The target was a DUF1643 domain-containing protein from Flavobacteriales, possibly just one domain of it. Its binding site spanned helices and loops, mixing hydrophobic side chains with charged ones.

Target sequence: MEYSFKLNRSAVISKNKKYRYELSRVWSESPKITFIMLNPSVGNETYDDKTIKRLIFFTKKFGYGGFYVGNIFPNINTKVNDLYLDVSHDEKKNRKHVSSMINKSESVVYAWGKTIDKPPNWIDKIVDKPMCFGFNKNGTPKHPLYLRKSTSLISFR

The starting minibinder had 64 residues: NYESEEERREDRISKMINLKFLLKELVETGSEKVLREILKMVVKLDEEELKEFVKVAEVVLAQQ

Here is the predicted structure of the unmutated complex.
């Protein structure tokens, strides 16, 4: 039997390049994990920003075959105060992509940081057993940047 | 302390994002419970926050 291992690096980015609806890094047929973040930075199909590098490290540490990144806001590299006033992105399209990544994954990790107090209903209603890296002081799920390499996943709820 | 000013700005932003999600949920479900939660937050907003919330509501309406 021939061993088949397909390394996959992908992103779904809008035509105007303002929005990223999906990002993936896949290195084996083992189960996948989806991280739900606030909004994308500069990472794309070919470029790993600091956050994506941390996610690669943790995903391999936890024994998964790859990961997807979904975002509450698809706005690439946008200041937080601009996120909630933007009317131009296709929210229905973003929700469809996030749902699809969740459905492809064995596990889902909330990792959006301290900005959003409670899980958005449209995400939380489709995730049965969300995990996180830990909790910020205000009870929000930690962002993976600057976490110790020894950090483990815990139950979000 | 300068960090406390940044903390106030972040808190204001967090309120607006959370209110946006509640407004969207209200539009999608018509839930009285969600409406009550929105109202509890809105009555506590200062004048500048209320002006910003009106902008948020306009965004939600434009996305209908």
């Amino acid at each position: 039997m021939e061993y088949s291992f397909k390394l996959n690096r992908s992103a779904v980015i809008s035509k105007n390049k303002k929005y990223r609806y999906e990002l993936s890094r896949v290195w084996s047929e083992s189960p996948k994990i989806t991280f739900i973040m606030l909004n994308p930075s500069v990472g794309n199909e070919t470029y790993d920003d600091k956050t994506i590098k941390r996610l690669i490290f943790f995903t391999k540490k936890f024994g998964y075959g790859g990961f997807y990144v979904g975002n509450i806001f698809p706005n690439i590299n946008t200041k937080v105060n601009d996120l909630y006033l933007d009317v131009s992105h296709d929210e229905k399209k973003n929700r469809k992509h996030v749902s699809s990544m969740i459905n492809k994954s064995e596990s889902v990790v909330y990792a959006w940081g301290k900005t959003i107090d409670k899980p958005p209903n449209w995400i939380d209603k489709i995730v049965d057993k969300p995990m996180c890296f830990g909790f910020n002081k205000n009870g929000t799920p930690k962002h993976p940047l600057y976490l110790r390499k020894s950090t483990s996943l815990i139950s979000f709820r | 302390n300068y960090e406390s000013e940044e903390e106030r700005r972040e808190d204001r932003i967090s309120k607006m994002i959370n209110l946006k999600f509640l407004l969207k949920e209200l539009v999608e479900t018509g839930s009285e419970k969600v409406l009550r939660e929105i109202l509890k937050m809105v009555v506590k907003l200062d004048e500048e926050e209320l002006k910003e919330f009106v902008k948020v509501a306009e965004v939600v309406l434009a996305q209908q």

None of these binders was made or assayed, so all structures and binding effects are predictions. Below, residues numbered up to 64 are the binder's, and higher numbers are the target's.

Binder helix 1 lay across the target's Phe73, Tyr84 and Ile116, helix 2 reached Lys118, and helix 3 covered Tyr84, Leu85 and Val87. Each candidate was built from and compared with the best design so far, called the reference.

The first candidate changed isoleucine 13 to threonine, isoleucine 17 to leucine and asparagine 18 to threonine, all in helix 1. Ile13 had touched Val80, Asn81 and Tyr84, Ile17 had touched Phe73, Tyr84 and Ile116, and Asn18 had hydrogen-bonded to Asp117. With these replacements, the binder was predicted to bind about equally well. Leu17 added Val80 and Thr115, while Thr18 kept the bond to Asp117's backbone but not its side chain, so gains and losses may have cancelled.

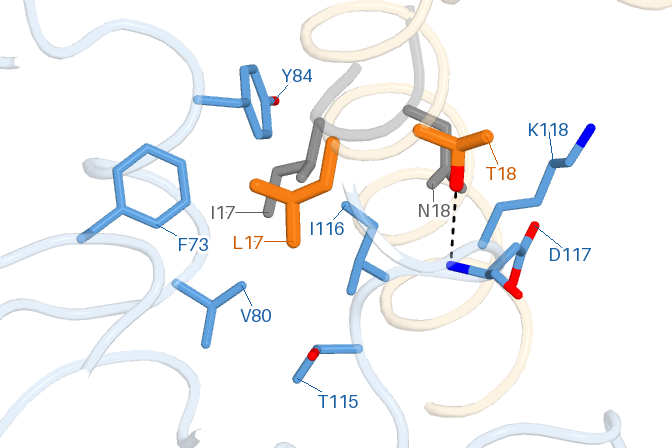
Isoleucine 17 to leucine and asparagine 18 to threonine near Phe73, Tyr84 and Asp117, with old side chains gray, new ones orange and target residues blue. Here and below, any dashes link polar atoms that lie close in one sampled model; the description keeps to bonds found in a majority of the models.

Next came isoleucine 13 to threonine alone, at its contact with Val80, Asn81 and Tyr84. The computed verdict was steady binding. Thr13 kept those neighbours and hydrogen-bonded to Asn81, perhaps offsetting its smaller hydrophobic surface.

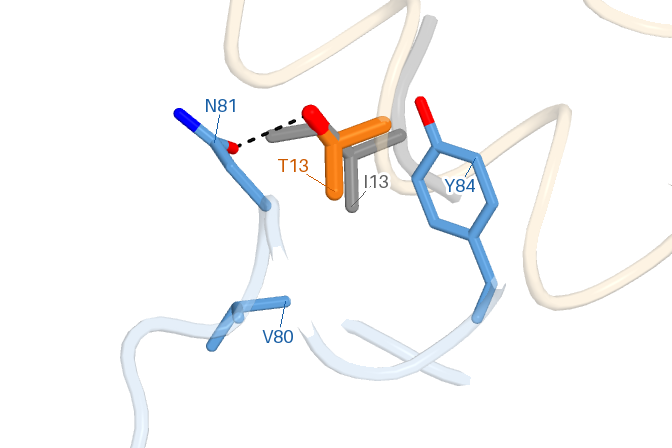
Isoleucine 13 to threonine beside Val80, Asn81 and Tyr84.

Another candidate combined lysine 20 to phenylalanine and glutamate 25 to glutamine in helix 1 with glutamate 52 to phenylalanine in helix 3. Lys20 and Glu52 had both packed against and hydrogen-bonded to Tyr84, and Glu25 had touched Asn121. The model suggested lower affinity than before. No reliable binding geometry emerged to explain it, though phenylalanine side chains cannot supply those hydrogen bonds.

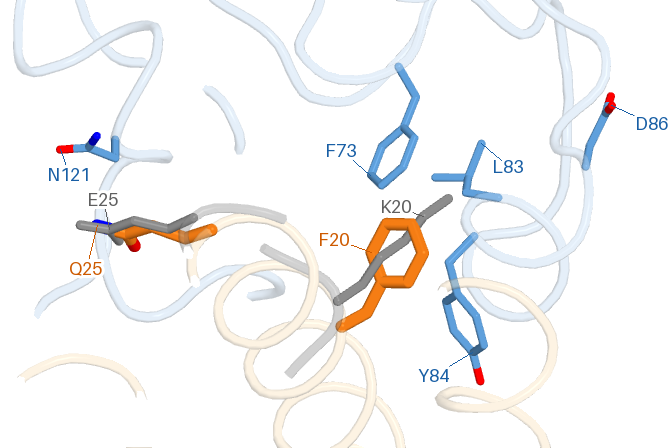
Lysine 20 to phenylalanine and glutamate 25 to glutamine, with Tyr84 and Asn121.

Glutamate 10 to histidine, phenylalanine 21 to tryptophan and valine 59 to methionine followed. In helix 1, Glu10 had no stable partner and Phe21 had rested on Ile72, Phe73, Ile116 and Pro120. In helix 3, Val59 had covered Leu85 and Val87. This binder was expected to grip the target worse. Its placement was uncertain, so crowding by the larger side chains was only a guess.

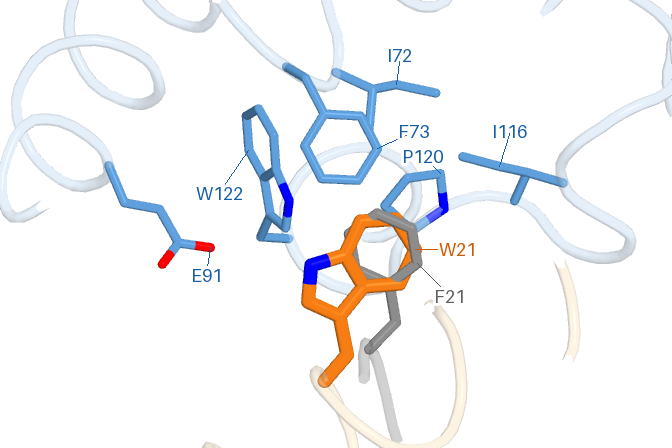
Phenylalanine 21 to tryptophan among Ile72, Phe73, Ile116 and Pro120.

Glutamate 10 to glutamine and, in helix 2, methionine 41 to arginine replaced two residues without lasting target contacts. When it came to this pair, predicted binding got better, and the candidate became the reference. Gln10 remained unengaged, but Arg41 formed a salt bridge with Asp117. That pairing probably outweighed the nearby positive charge of Lys118 and the loss of Asn18's bond to the Asp117 side chain.

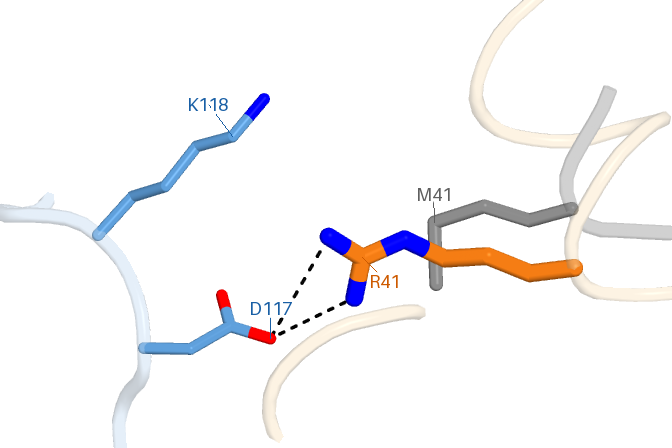
Methionine 41 to arginine beside Asp117 and Lys118.

The next replacements, all in helix 1, were arginine 9 to threonine, lysine 20 to arginine and glutamate 25 to glutamine. The old residues had grazed Val80, held Tyr84 and touched Asn121, respectively. Modelled binding came out weaker than for the reference. Thr9 still grazed Val80 and Arg20 added a bond to Asp86's backbone, but Gln25 left Asn121, one possible cause.

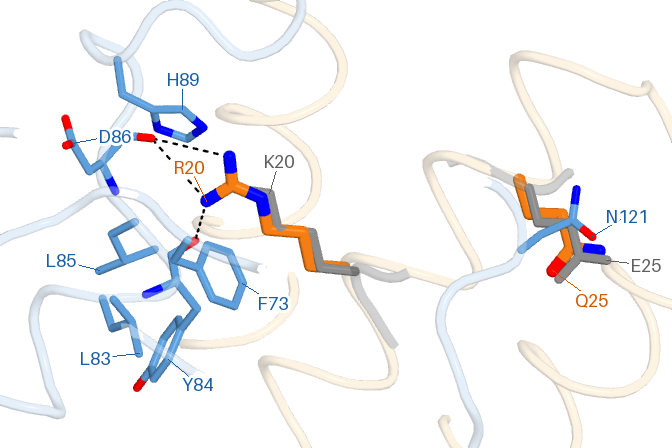
Lysine 20 to arginine and glutamate 25 to glutamine, with Tyr84, Asp86 and Asn121.

Arginine 12 to leucine altered a helix 1 position with no regular target partner. Once it was made, the binder was predicted to bind about as well. Leu12 only brushed Tyr84, probably too lightly to matter.

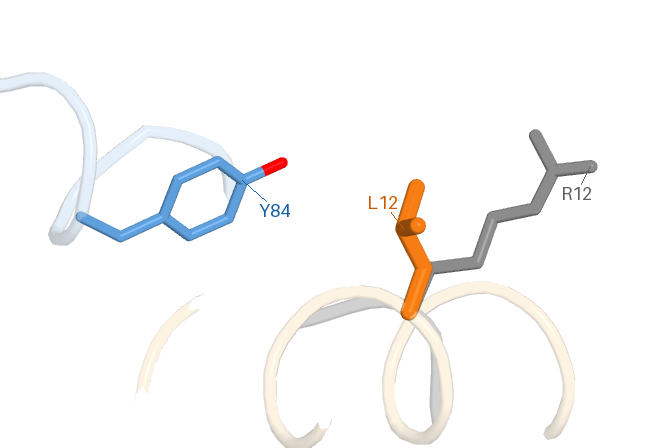
Arginine 12 to leucine near Tyr84.

Lysine 20 to arginine returned alongside glutamate 37 to aspartate in helix 2 and alanine 57 to arginine in helix 3. Lys20 had held Tyr84, Glu37 had by now only skimmed Lys118, and Ala57 had no consistent contact. The predicted verdict was improved binding, making this the reference. Arg20 packed against Phe73 and Tyr84 and bonded to the backbones of Leu83, Tyr84 and Asp86, as suits its broad, donor-rich guanidinium group. Asp37 formed a salt bridge with Lys118, while Arg57 found no partner. Since Arg20 had also appeared in a losing candidate, it could not take sole credit.

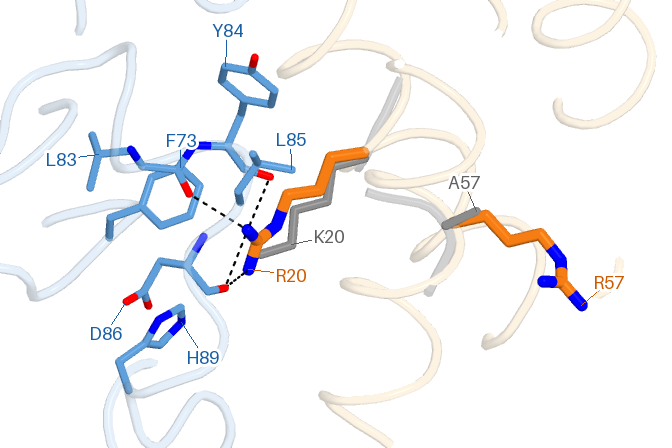
Lysine 20 to arginine and alanine 57 to arginine, with Phe73, Leu83, Tyr84 and Asp86.

Isoleucine 17 to leucine was then tried alone, where Ile17 touched Phe73, Tyr84, Thr115 and Ile116. The model left affinity roughly where it was. Leu17 kept only the aromatic contacts, and the target's Lys118 switched from Asp37 to Glu25, suggesting a rearrangement without net gain.

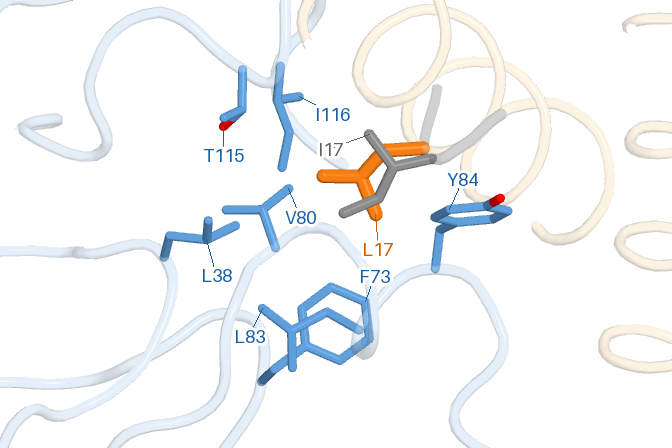
Isoleucine 17 to leucine among Phe73, Tyr84, Thr115 and Ile116.

Arginine 9 to proline and arginine 20 to threonine came with lysine 55 to arginine in helix 3. Arg9 had brushed Asn81, Arg20 had held its backbone network, and Lys55 had leaned on Leu85. The computed grip was worse. Thr20 retained only packing against Tyr84, Pro9 lost contact, and Arg55 scarcely reached Leu85. Threonine was probably too short for the network, and proline may have disturbed helix 1.

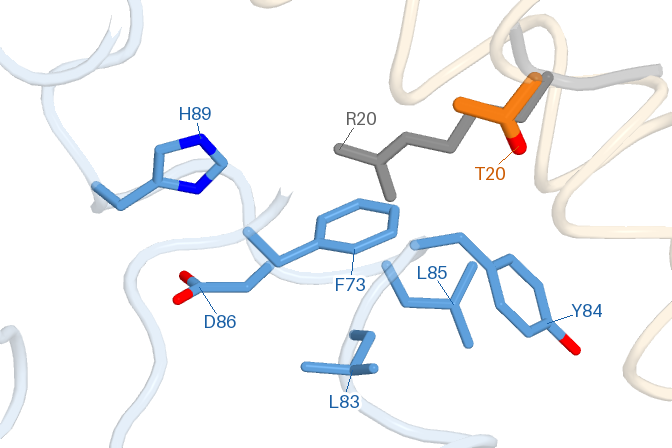
Arginine 20 to threonine near Leu83, Tyr84 and Asp86.

Phenylalanine 21 to isoleucine replaced a ring lying against Ile72, Phe73 and Ile116. Here predicted binding got far better, and the candidate became the reference. Ile21 packed against Phe73, Ile116 and Pro120. The contacts alone did not explain so large a gain, but a smaller, branched side chain may have fitted this hydrophobic patch more comfortably, consistent with the tryptophan candidate's decline.

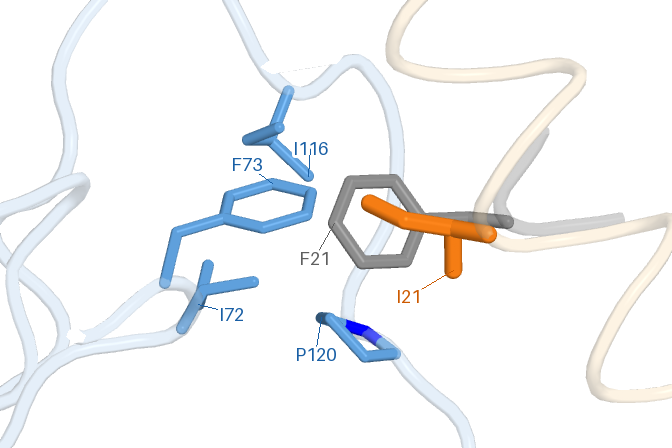
Phenylalanine 21 to isoleucine among Ile72, Phe73, Ile116 and Pro120.

Arginine 9 to glutamine was paired with isoleucine 17 to leucine. Arg9 had grazed Asn81, while Ile17 now touched Phe73, Leu83, Tyr84 and Thr115. Computed binding came out about equal to the reference. Gln9 stayed peripheral, and Leu17 traded Thr115 for Ile116, apparently an even exchange.

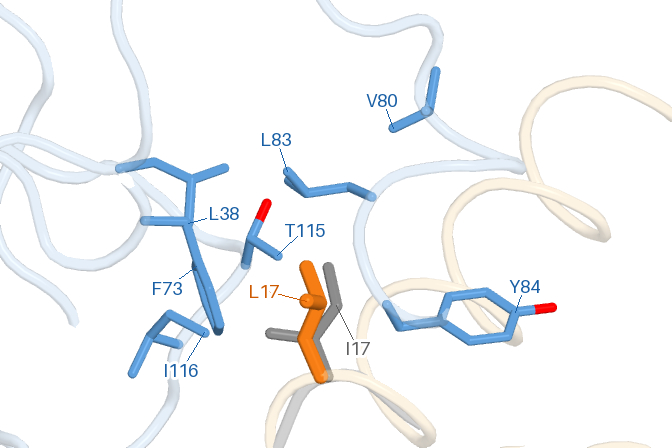
Isoleucine 17 to leucine with Phe73, Leu83, Tyr84 and Ile116.

Isoleucine 17 to leucine was also made by itself, starting from those same contacts. The binder was again expected to bind about equally well. The same trade occurred, suggesting that either hydrophobic isomer suited the position.

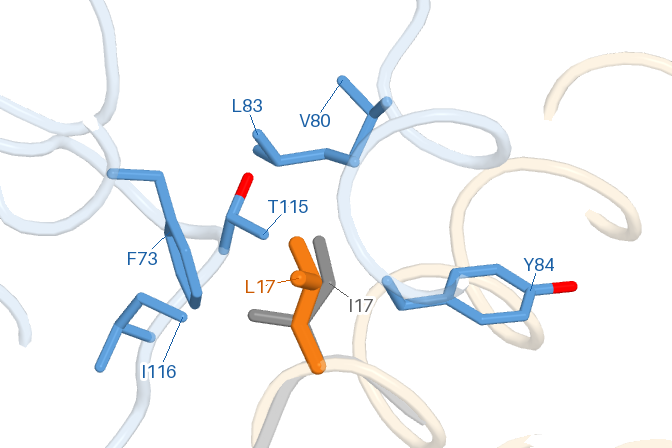
Isoleucine 17 to leucine near Leu83, Thr115 and Ile116.

Isoleucine 17 to glutamine, in that same cluster, came with leucine 22 to methionine, where helix 1 skimmed Lys118. The modelled verdict was worsened binding. Gln17 kept Tyr84 and hydrogen-bonded to Thr115 but lost Phe73 and Leu83. Met22 had no stable contact, and Asp37's salt bridge disappeared. A polar amide was probably a poor match for the hydrophobic cluster.

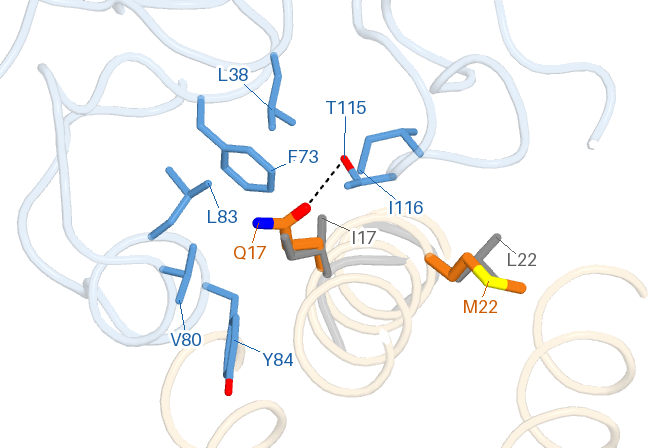
Isoleucine 17 to glutamine and leucine 22 to methionine, with Phe73, Tyr84 and Thr115.

Isoleucine 13 to threonine was revisited with aspartate 46 to asparagine. Ile13 had touched Val80, Asn81 and Tyr84, while Asp46 sat in a loop with no target partner. The model suggested essentially unchanged affinity. Thr13 kept Val80 and Tyr84, which apparently sufficed, and Asn46 stayed uninvolved.

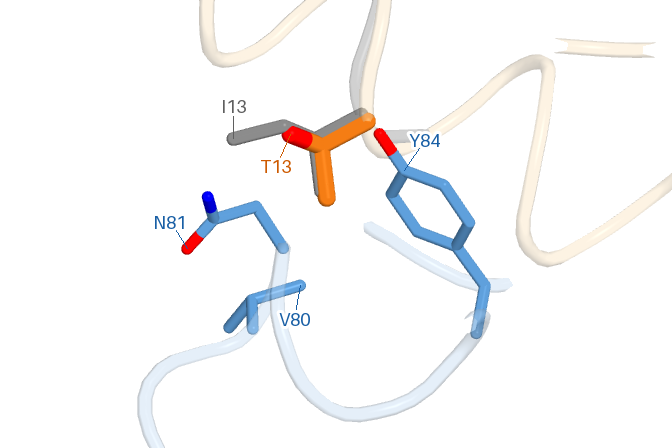
Isoleucine 13 to threonine near Val80, Asn81 and Tyr84.

Arginine 41 to asparagine changed the helix 2 residue paired with Asp117. This binder was predicted to grip far worse. Short, neutral Asn41 merely brushed Lys118, and the binder's Glu52 and Val56 came away from Tyr84. The salt bridge may therefore have helped seat the whole binder.

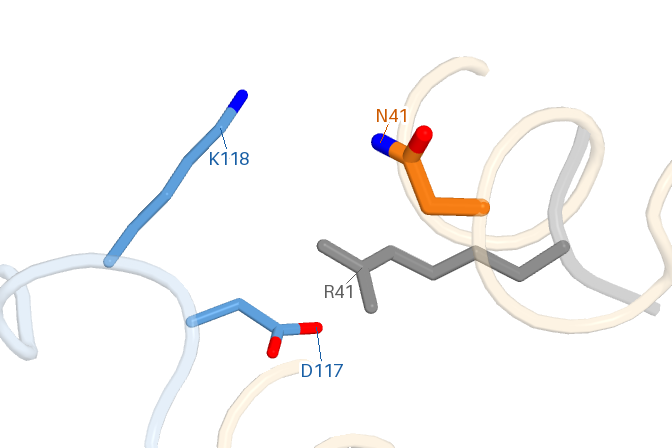
Arginine 41 to asparagine beside Asp117 and Lys118.

Aspartate 37 to glutamate was combined with lysine 55 to leucine and valine 59 to histidine. Asp37 had paired with Lys118, Lys55 had grazed Leu85, and Val59 had covered Leu85 and Val87. Predicted binding came out weaker than for the reference. Those contacts survived, and His59 even bonded to Leu85's backbone, so they offered no explanation. Hydrogen bonds lost elsewhere, from Asn18 to Asp117 and Arg20 to Leu83, may have contributed.

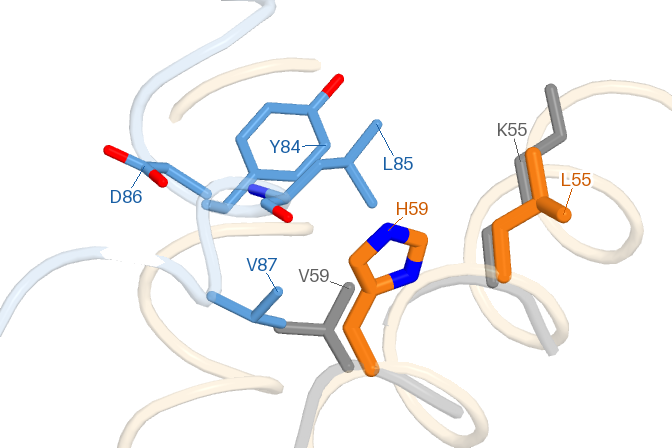
Valine 59 to histidine and lysine 55 to leucine near Leu85 and Val87.

The best design overall was the candidate that introduced Ile21, which also carried Gln10, Arg20, Asp37, Arg41 and Arg57. It was predicted to bind far better than the start, with a confidently modelled interface.

Its sequence: NYESEEERRQDRISKMINLRILLKELVETGSEKVLRDILKRVVKLDEEELKEFVKVREVVLAQQ

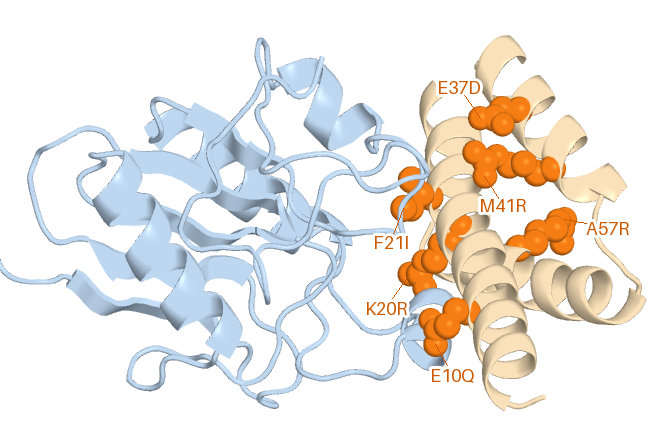
The final complex, with the target pale blue, the binder pale orange and side chains differing from the start as orange spheres.

Overall, the predictions favored a helix 1 with aliphatic side chains against the target's Phe73, Tyr84 and Ile116: isoleucine or leucine at 17 and, especially, isoleucine rather than an aromatic ring at 21. Position 13 accepted isoleucine or threonine. Around that core, they favored Arg41 opposite Asp117 and, less clearly because they arrived together, Arg20 along the backbone around Tyr84 and Asp37 opposite Lys118. On helix 3, the best design kept Glu52 and Val56 against Tyr84 and Val59 against Leu85 and Val87. The clearest thing to avoid was giving up the salt bridge at 41. Glutamine at 17 or 25, threonine or phenylalanine at 20, and bulkier residues at 59 also accompanied weaker predicted binding, though each was tried only alongside other replacements.